# Mutating a nanobody against a bacterial clan AA aspartic protease

The target was a bacterial clan AA aspartic protease, or possibly one domain of it: MIHGNVFGLQAQINLIICLSEPANIEIECVVDTGFEGFLTLPPVVITELGLPYIARIDANLADNSSIGVNVHLATILWQGIEREVAVLAMGSRPLIGTALLADYHLSIDFCDGGTVIVDDIL

The starting nanobody, numbered sequentially like the target, was: EVQLVESGGGLVQPGGSLTLSCAASGFTISGYFMAWYRQAPGKKRELVAGILDEDQTNYMDSVKGRFTISRDNAKNSVYLQMNSLRAEDTAVYYCAALHLYNPNLNYWGQGTLVTVSS

Predicted starting complex, target first:
């Protein structure tokens, strides 16, 4: 079970990124059910964390356009389990996409301080 | 049953060479990011090399120029050619198939031990 809060009508959760050095860190992410990947991070954050580059792919944007984006690899702690996930180097804010939400229940109370929960489907 | 089976590990002297193989069954590797990871005793598992297609390969810095990853989609297999081996390359090497969009489709092998020792 992962908990977060709504702020500015954005559902936000903290994501743990597992690093060898320095120690693990938490990054505040916006939950974006319109994003079909795992995770986006701003390129500057990827550089600061030293996440290894793995590929370049075409990513489809909300306006149906396509851009080339660099893909990096991160180890995250998700629902108590370490997972290797693809991270798209794009945007100005970290986003969590439907690939991480797959097979989970997402609950959001859309008010300031409202609860965000990601837990098992019952 | 999905399996990734590594082979080719063993004992080798510093400066030697080994070729690791990873045979996939129960799924096709086409479209997967195929990778070799390694884990030395007391250390976290680390990405050594990865390949999405023949033109998109990546290596950790300490192995660049010494290791070469390749894939053969027709044989459903991935390889790691390791040259100029050093003691610090000693580890259990794991083959992984990583799906770029679905973490529930990630698969891992059981690993093969590589020991580099005089």
């Amino acid at each position: 079970m992962i908990h977060g809060n709504v702020f500015g009508l954005q559902a936000q959760i903290n994501l743990i990124i597992c690093l060898s050095e320095p120690a693990n860190i938490e990054i505040e992410c916006v939950v974006d059910t319109g994003f079909e990947g795992f995770l986006t991070l701003p390129p500057v954050v990827i550089t600061e964390l030293g996440l290894p580059y793995i590929a370049r792919i075409d990513a489809n944007l909300a306006d149906n356009s396509s851009i080339g984006v660099n893909v990096h690899l991160a180890t995250i702690l998700w629902q108590g389990i370490e997972r290797e996930v693809a991270v798209l180097a794009m945007g100005s804010r970290p986003l969590i996409g439907t690939a991480l939400l797959a097979d989970y229940h997402l609950s959001i109370d859309f008010c300031d301080g409202g609860t965000v929960i990601v837990d098992d489907i019952l | 049953e999905v399996q990734l089976v590594e082979s080719g590990g063993g004992l080798v002297q510093p400066g030697g060479s080994l070729t690791l193989s990873c045979a996939a069954s129960g799924f096709t590797i086409s479209g997967y990011f195929m990778a070799w990871y390694r884990q030395a005793p007391g250390k976290k598992r680390e990405l050594v090399a990865g390949i999405l297609d023949e033109d998109q390969t990546n290596y950790m810095d300490s192995v660049k120029g010494r290791f070469t990853i390749s894939r053969d989609n027709a044989k459903n297999s991935v390889y790691l050619q390791m040259n100029s081996l050093r003691a610090e390359d000693t580890a259990v090497y794991y083959c992984a198939a990583l799906h770029l969009y679905n973490p529930n489709l990630n698969y891992w092998g059981q690993g093969t031990l590589v020991t580099v020792s005089s």

All structures and changes in binding were computed, not measured.

Mutant 1. N104H replaced the binder's Asn104, a CDR3 residue that hydrogen-bonded to the target's Asp103. The modelled interface improved, and this became the best design so far. His104 kept the bond and also packed against Asp103, while the binder's Leu100 gained contacts with target Ile57 and Ala86. The ring probably helped by adding surface without sacrificing a polar partner for the carboxylate.

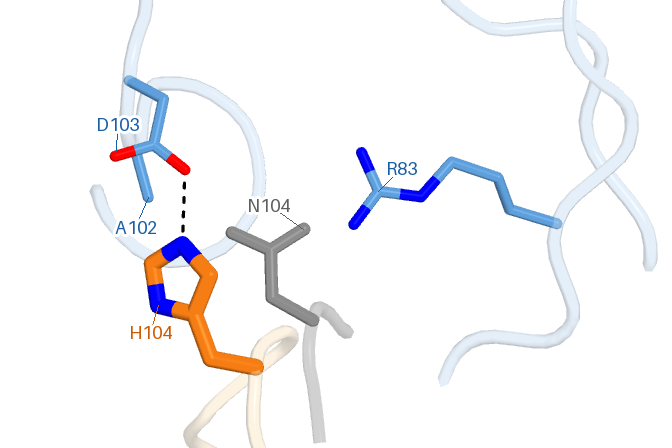
N104H is shown with the old side chain in gray, the new one in orange, and target Arg83, Ala102 and Asp103 in blue. Each close-up shows one of several predicted models, with close polar atoms joined by dashes; the discussion ignores those that don't recur across predictions.

Mutant 2. L100I altered the CDR3 leucine lying against target Ile57 and Ala86. The modelled interface was essentially unchanged, so leucine stayed. Isoleucine made the same contacts, and the binder's Tyr101 reached target Glu36. Either hydrophobic isomer seemed to suit this patch.

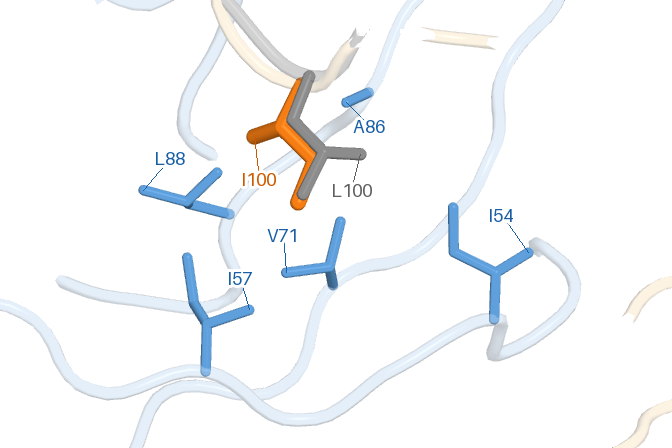
L100I with target Ile54, Ile57, Val71, Ala86 and Leu88.

Mutant 3. In CDR3, L98Y changed a leucine that only grazed target Leu73. The modelled interface deteriorated sharply, and the mutation was dropped. The nanobody could no longer be placed reliably on the target, perhaps because a rigid phenol ring needed more room than was available.

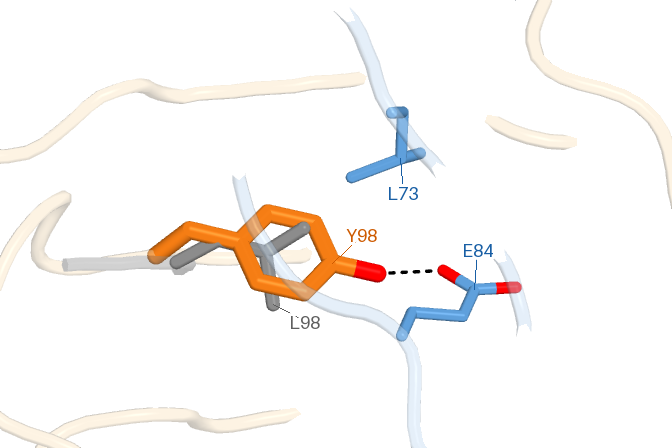
L98Y with target Leu73 and Glu84.

Mutant 4. N102M replaced a CDR3 asparagine in faint contact with target Phe38. The modelled interface held level, and Asn102 was retained. Methionine engaged Phe38 no further, and the binder's Leu100 lost target Ile57. The added hydrophobic surface apparently found little to cover.

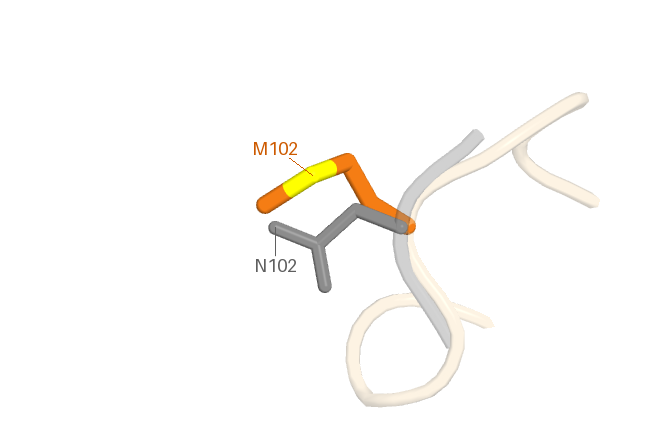
N102M, with no target residue near enough to draw.

Mutant 5. L100Q put an amide in place of the binder leucine that touched target Ile57 and Ala86. This caused a large deterioration in the modelled interface and was discarded. No dependable binding geometry emerged. Since isoleucine had been tolerated, the likely problem was polarity: burying an amide against nonpolar side chains strips away its water without supplying new hydrogen bonds.

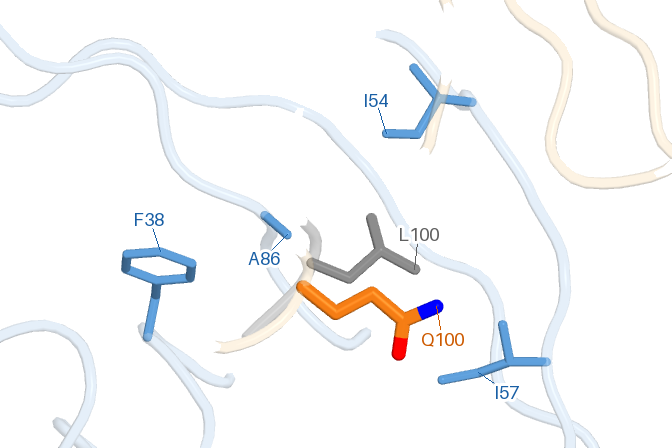
L100Q with target Phe38, Ile54, Ile57 and Ala86.

Mutant 6. In CDR2, N58L replaced an asparagine hydrogen-bonded to the backbone of target Tyr53. The modelled interface deteriorated, so Asn58 stayed. Leucine rested against target Pro52, and the binder's Leu100 lost target Ile57. The new packing probably did not repay the loss of a bond that leucine's side chain cannot form.

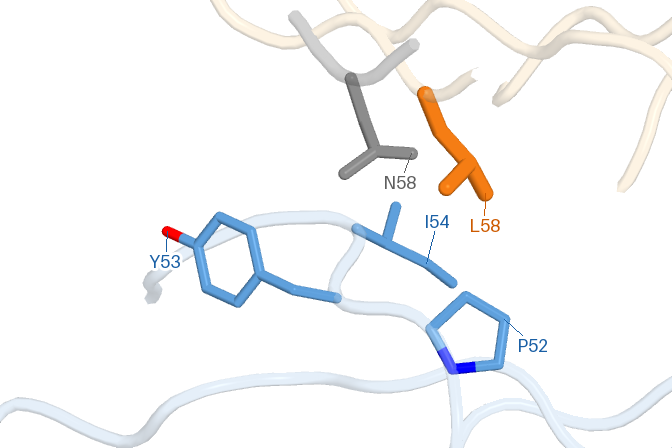
N58L with target Pro52, Tyr53 and Ile54.

Mutant 7. Q56R changed the CDR2 glutamine that touched target Ala55 and hydrogen-bonded to the backbone of target Arg56. With the modelled interface about the same, glutamine was kept. The new arginine preserved the backbone bond, which may have been what mattered. Both it and binder Leu52 lacked the Ala55 contact, while binder Asn58 gained one with target Ile54.

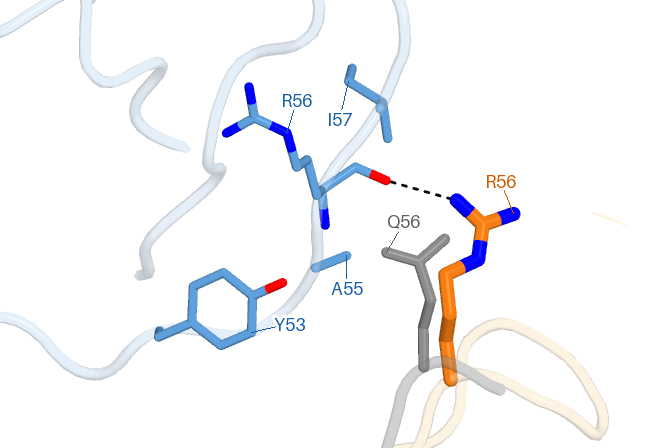
Q56R with target Tyr53, Ala55, Arg56 and Ile57.

Mutant 8. E54G removed a CDR2 side chain that had no consistent partner on the target. The modelled interface neither improved nor deteriorated, and Glu54 remained. Glycine also lacked a partner, suggesting that the position contributed little. Elsewhere, binder Lys44 hydrogen-bonded to target Asn24, binder Asn58 packed against target Tyr53, and binder Leu52 left target Ala55.

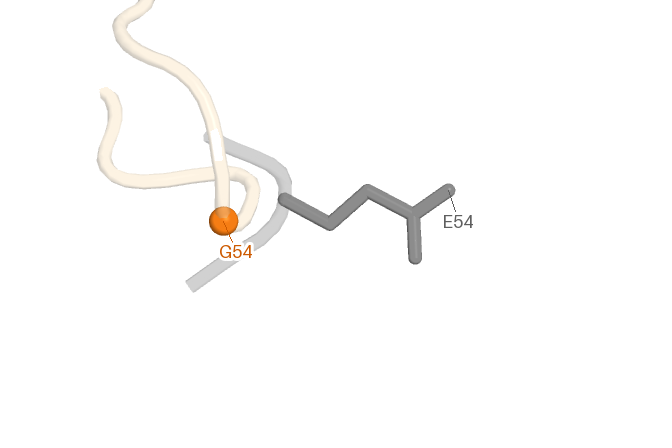
E54G, with no target residue within drawing range.

Mutant 9. N102L again replaced the binder asparagine that brushed target Phe38. It made no appreciable difference to the modelled interface and was not adopted. Leucine, like methionine, only skimmed the ring, so hydrophobicity alone seemed to offer nothing here.

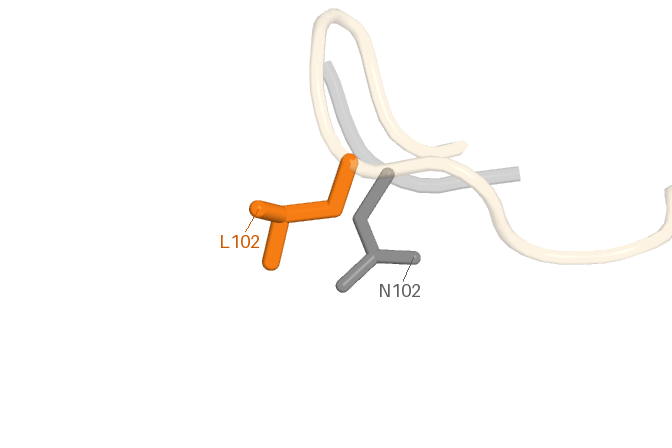
N102L, with no target residue close enough to show.

Mutant 10. H99V substituted a CDR3 histidine that scarcely reached target Phe38. The modelled interface deteriorated, and histidine stayed. Valine's contact was just as faint. Binder Leu52 lost target Ala55, while binder Asn58 moved its backbone hydrogen bond from target Tyr53 to Ile54 and packed against both. These shifts in another loop suggested that the nanobody sat differently.

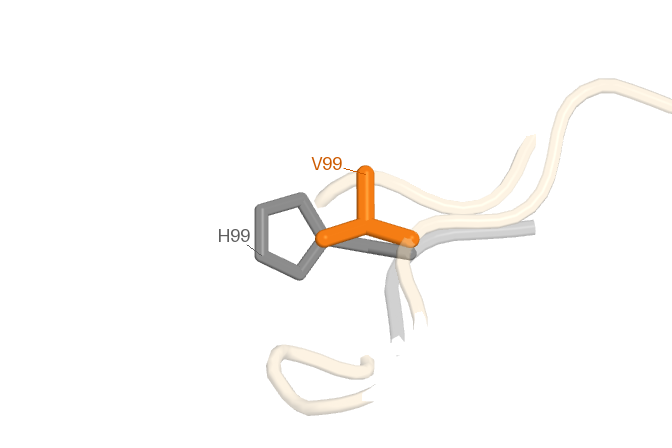
H99V, with no target residue near enough to draw.

Mutant 11. H99F exchanged the same histidine, at the fringe of target Phe38, for phenylalanine. The modelled interface deteriorated severely, and the mutant was set aside. Phe99 made no consistent target contact. Losing so faint a touch hardly explained the result; histidine may instead have supported the shape of CDR3.

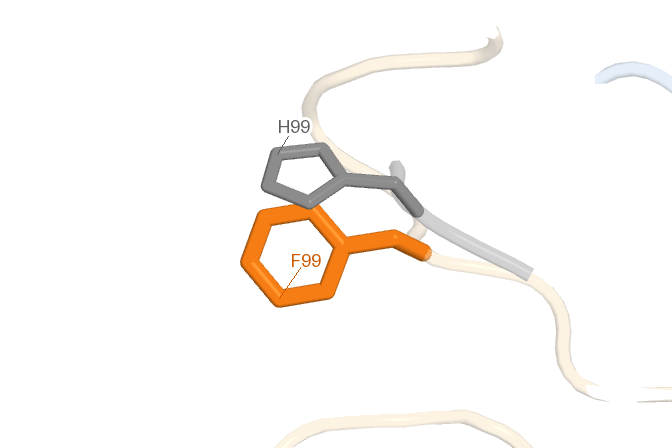
H99F, with no target residue within drawing range.

Mutant 12. P103M replaced the CDR3 proline seated against target Phe38 and Ala99. The modelled interface was comparable, so proline remained. Methionine contacted the target's Phe38, Arg83 and Leu100, and binder Asn106 hydrogen-bonded to the backbone of target Glu84. However, the binder's own Leu100 lost target Ile57 and Ala86, so gains and losses plausibly cancelled.

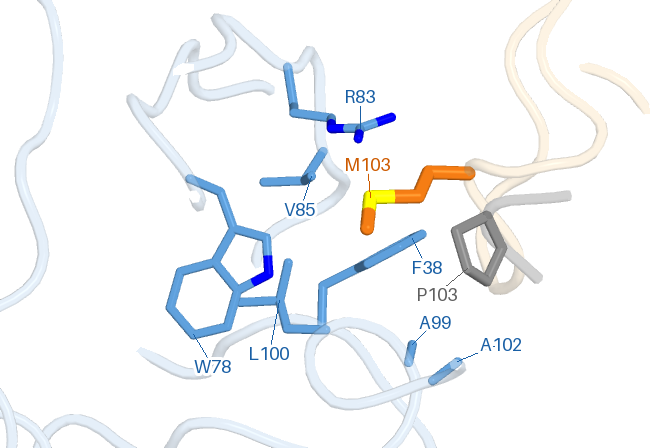
P103M with target residues including Phe38, Arg83, Ala99 and Leu100.

Mutant 13. L52P changed the CDR2 leucine that rested on target Ala55. The modelled interface deteriorated, and the mutation was rejected. Pro52 only grazed target Ile54, and binder Gln56 lost both its Ala55 contact and its bond to the backbone of target Arg56. Binder Leu100 also left target Ile57, although binder Lys44 bonded to target Asn24. Proline's constrained backbone may have distorted CDR2.

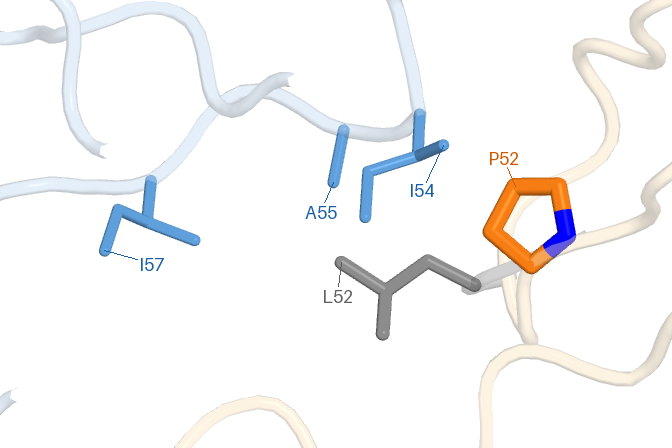
L52P with target Ile54, Ala55 and Ile57.

Mutant 14. Y101F removed the hydroxyl from a CDR3 tyrosine lying against target Gly37. The modelled interface improved, and Y101F joined N104H in the best design so far. Phe101 touched Gly37 and took over target Ile57 from binder Leu100, while binder Asn58 gained contact with target Ile54. A wholly nonpolar ring probably fitted better beside Ile57.

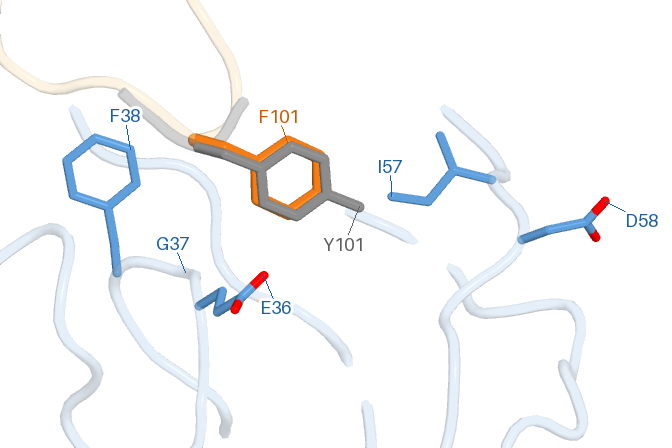
Y101F with target Glu36, Gly37, Phe38, Ile57 and Asp58.

Mutant 15. H104W replaced the binder histidine that both packed against and hydrogen-bonded to target Asp103. The modelled interface improved, making Y101F/N104W the best design so far. Trp104 preserved both interactions and extended to target Ala102, which binder Pro103 now touched too. The indole likely succeeded by pairing a hydrogen-bond donor with a broader face.

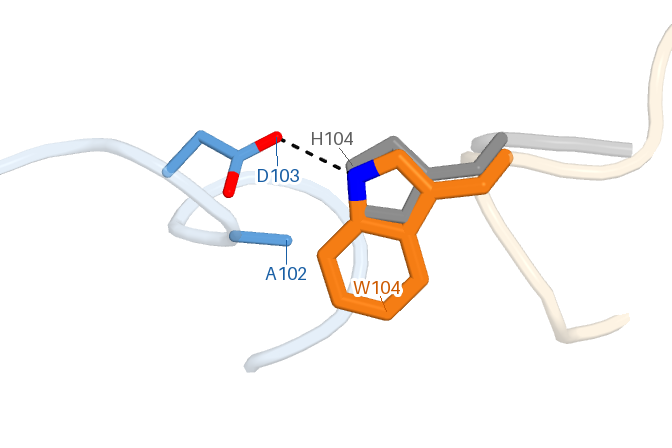
H104W with target Ala102 and Asp103.

Mutant 16. H99N put asparagine in place of the binder histidine that lightly touched target Phe38. A steep deterioration of the modelled interface followed, and His99 was kept. Asparagine still brushed Phe38, and binder Pro103 lost target Ala102, a small change for so large an effect. Neither polarity here nor aromaticity earlier could stand in for histidine, consistent with a specific structural role.

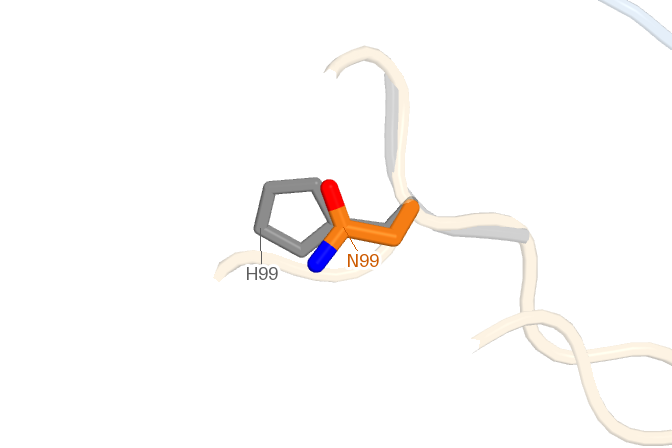
H99N, with no target residue close enough to show.

Mutant 17. N102Q lengthened the binder amide at the edge of target Phe38 by one carbon. The modelled interface deteriorated, leaving Asn102 in place. Glutamine still only skimmed Phe38; binder Phe101 regained an apparently intermittent contact with target Gly37, but binder Pro103 lost target Ala102. As methionine and leucine had been tolerated in an earlier design, length alone was an unlikely cause. The repositioned amide may have disturbed the loop now carrying Phe101 and Trp104.

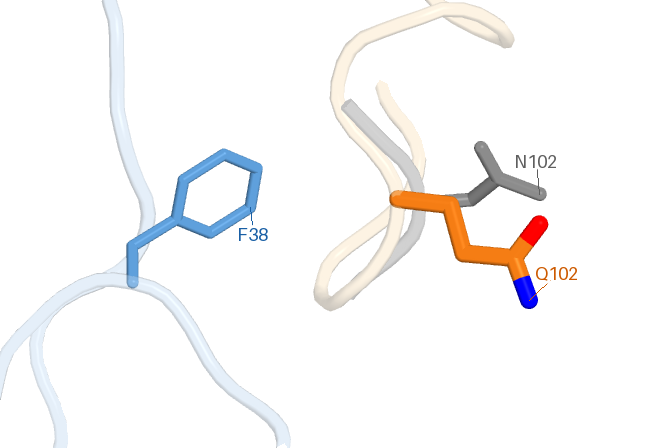
N102Q with target Phe38.

The best design overall was mutant 15, carrying Y101F/N104W. Its modelled interface was greatly improved over the start, although the predicted arrangement was only moderately certain.

Its sequence was: EVQLVESGGGLVQPGGSLTLSCAASGFTISGYFMAWYRQAPGKKRELVAGILDEDQTNYMDSVKGRFTISRDNAKNSVYLQMNSLRAEDTAVYYCAALHLFNPWLNYWGQGTLVTVSS

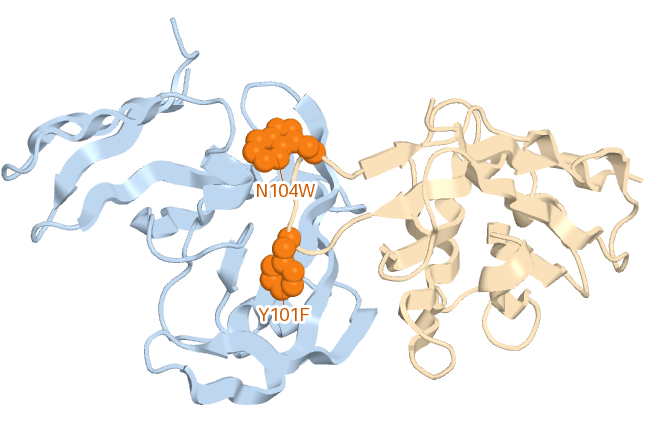
The whole final complex, with the target in pale blue, the binder in pale orange, and side chains that differ from the start as orange spheres.

Against this target, the predictions favored a CDR3 that added packing while preserving hydrogen bonds. Binder position 104 did best with a large ring able to bond to target Asp103 and cover Ala102. Position 101 favored a nonpolar aromatic beside target Ile57, and position 100 needed an aliphatic side chain, leucine or isoleucine, against target Ala86. Binder Pro103 covered target Phe38, Ala99 and Ala102, and methionine had offered no advantage there.

CDR2 held the target stretch from Tyr53 to Arg56, with binder Leu52 providing packing and polar side chains at 56 and 58 bonding to the target's backbone. Binder Phe33 against target Ile54, and binder Tyr37 and Trp108 against target Glu84, completed the interface but were never varied. The predictions disfavored proline at binder position 52, leucine at 58, tyrosine at 98, and glutamine at 100 or 102. They also disfavored every replacement tried for the binder's His99, even though it hardly touched the target.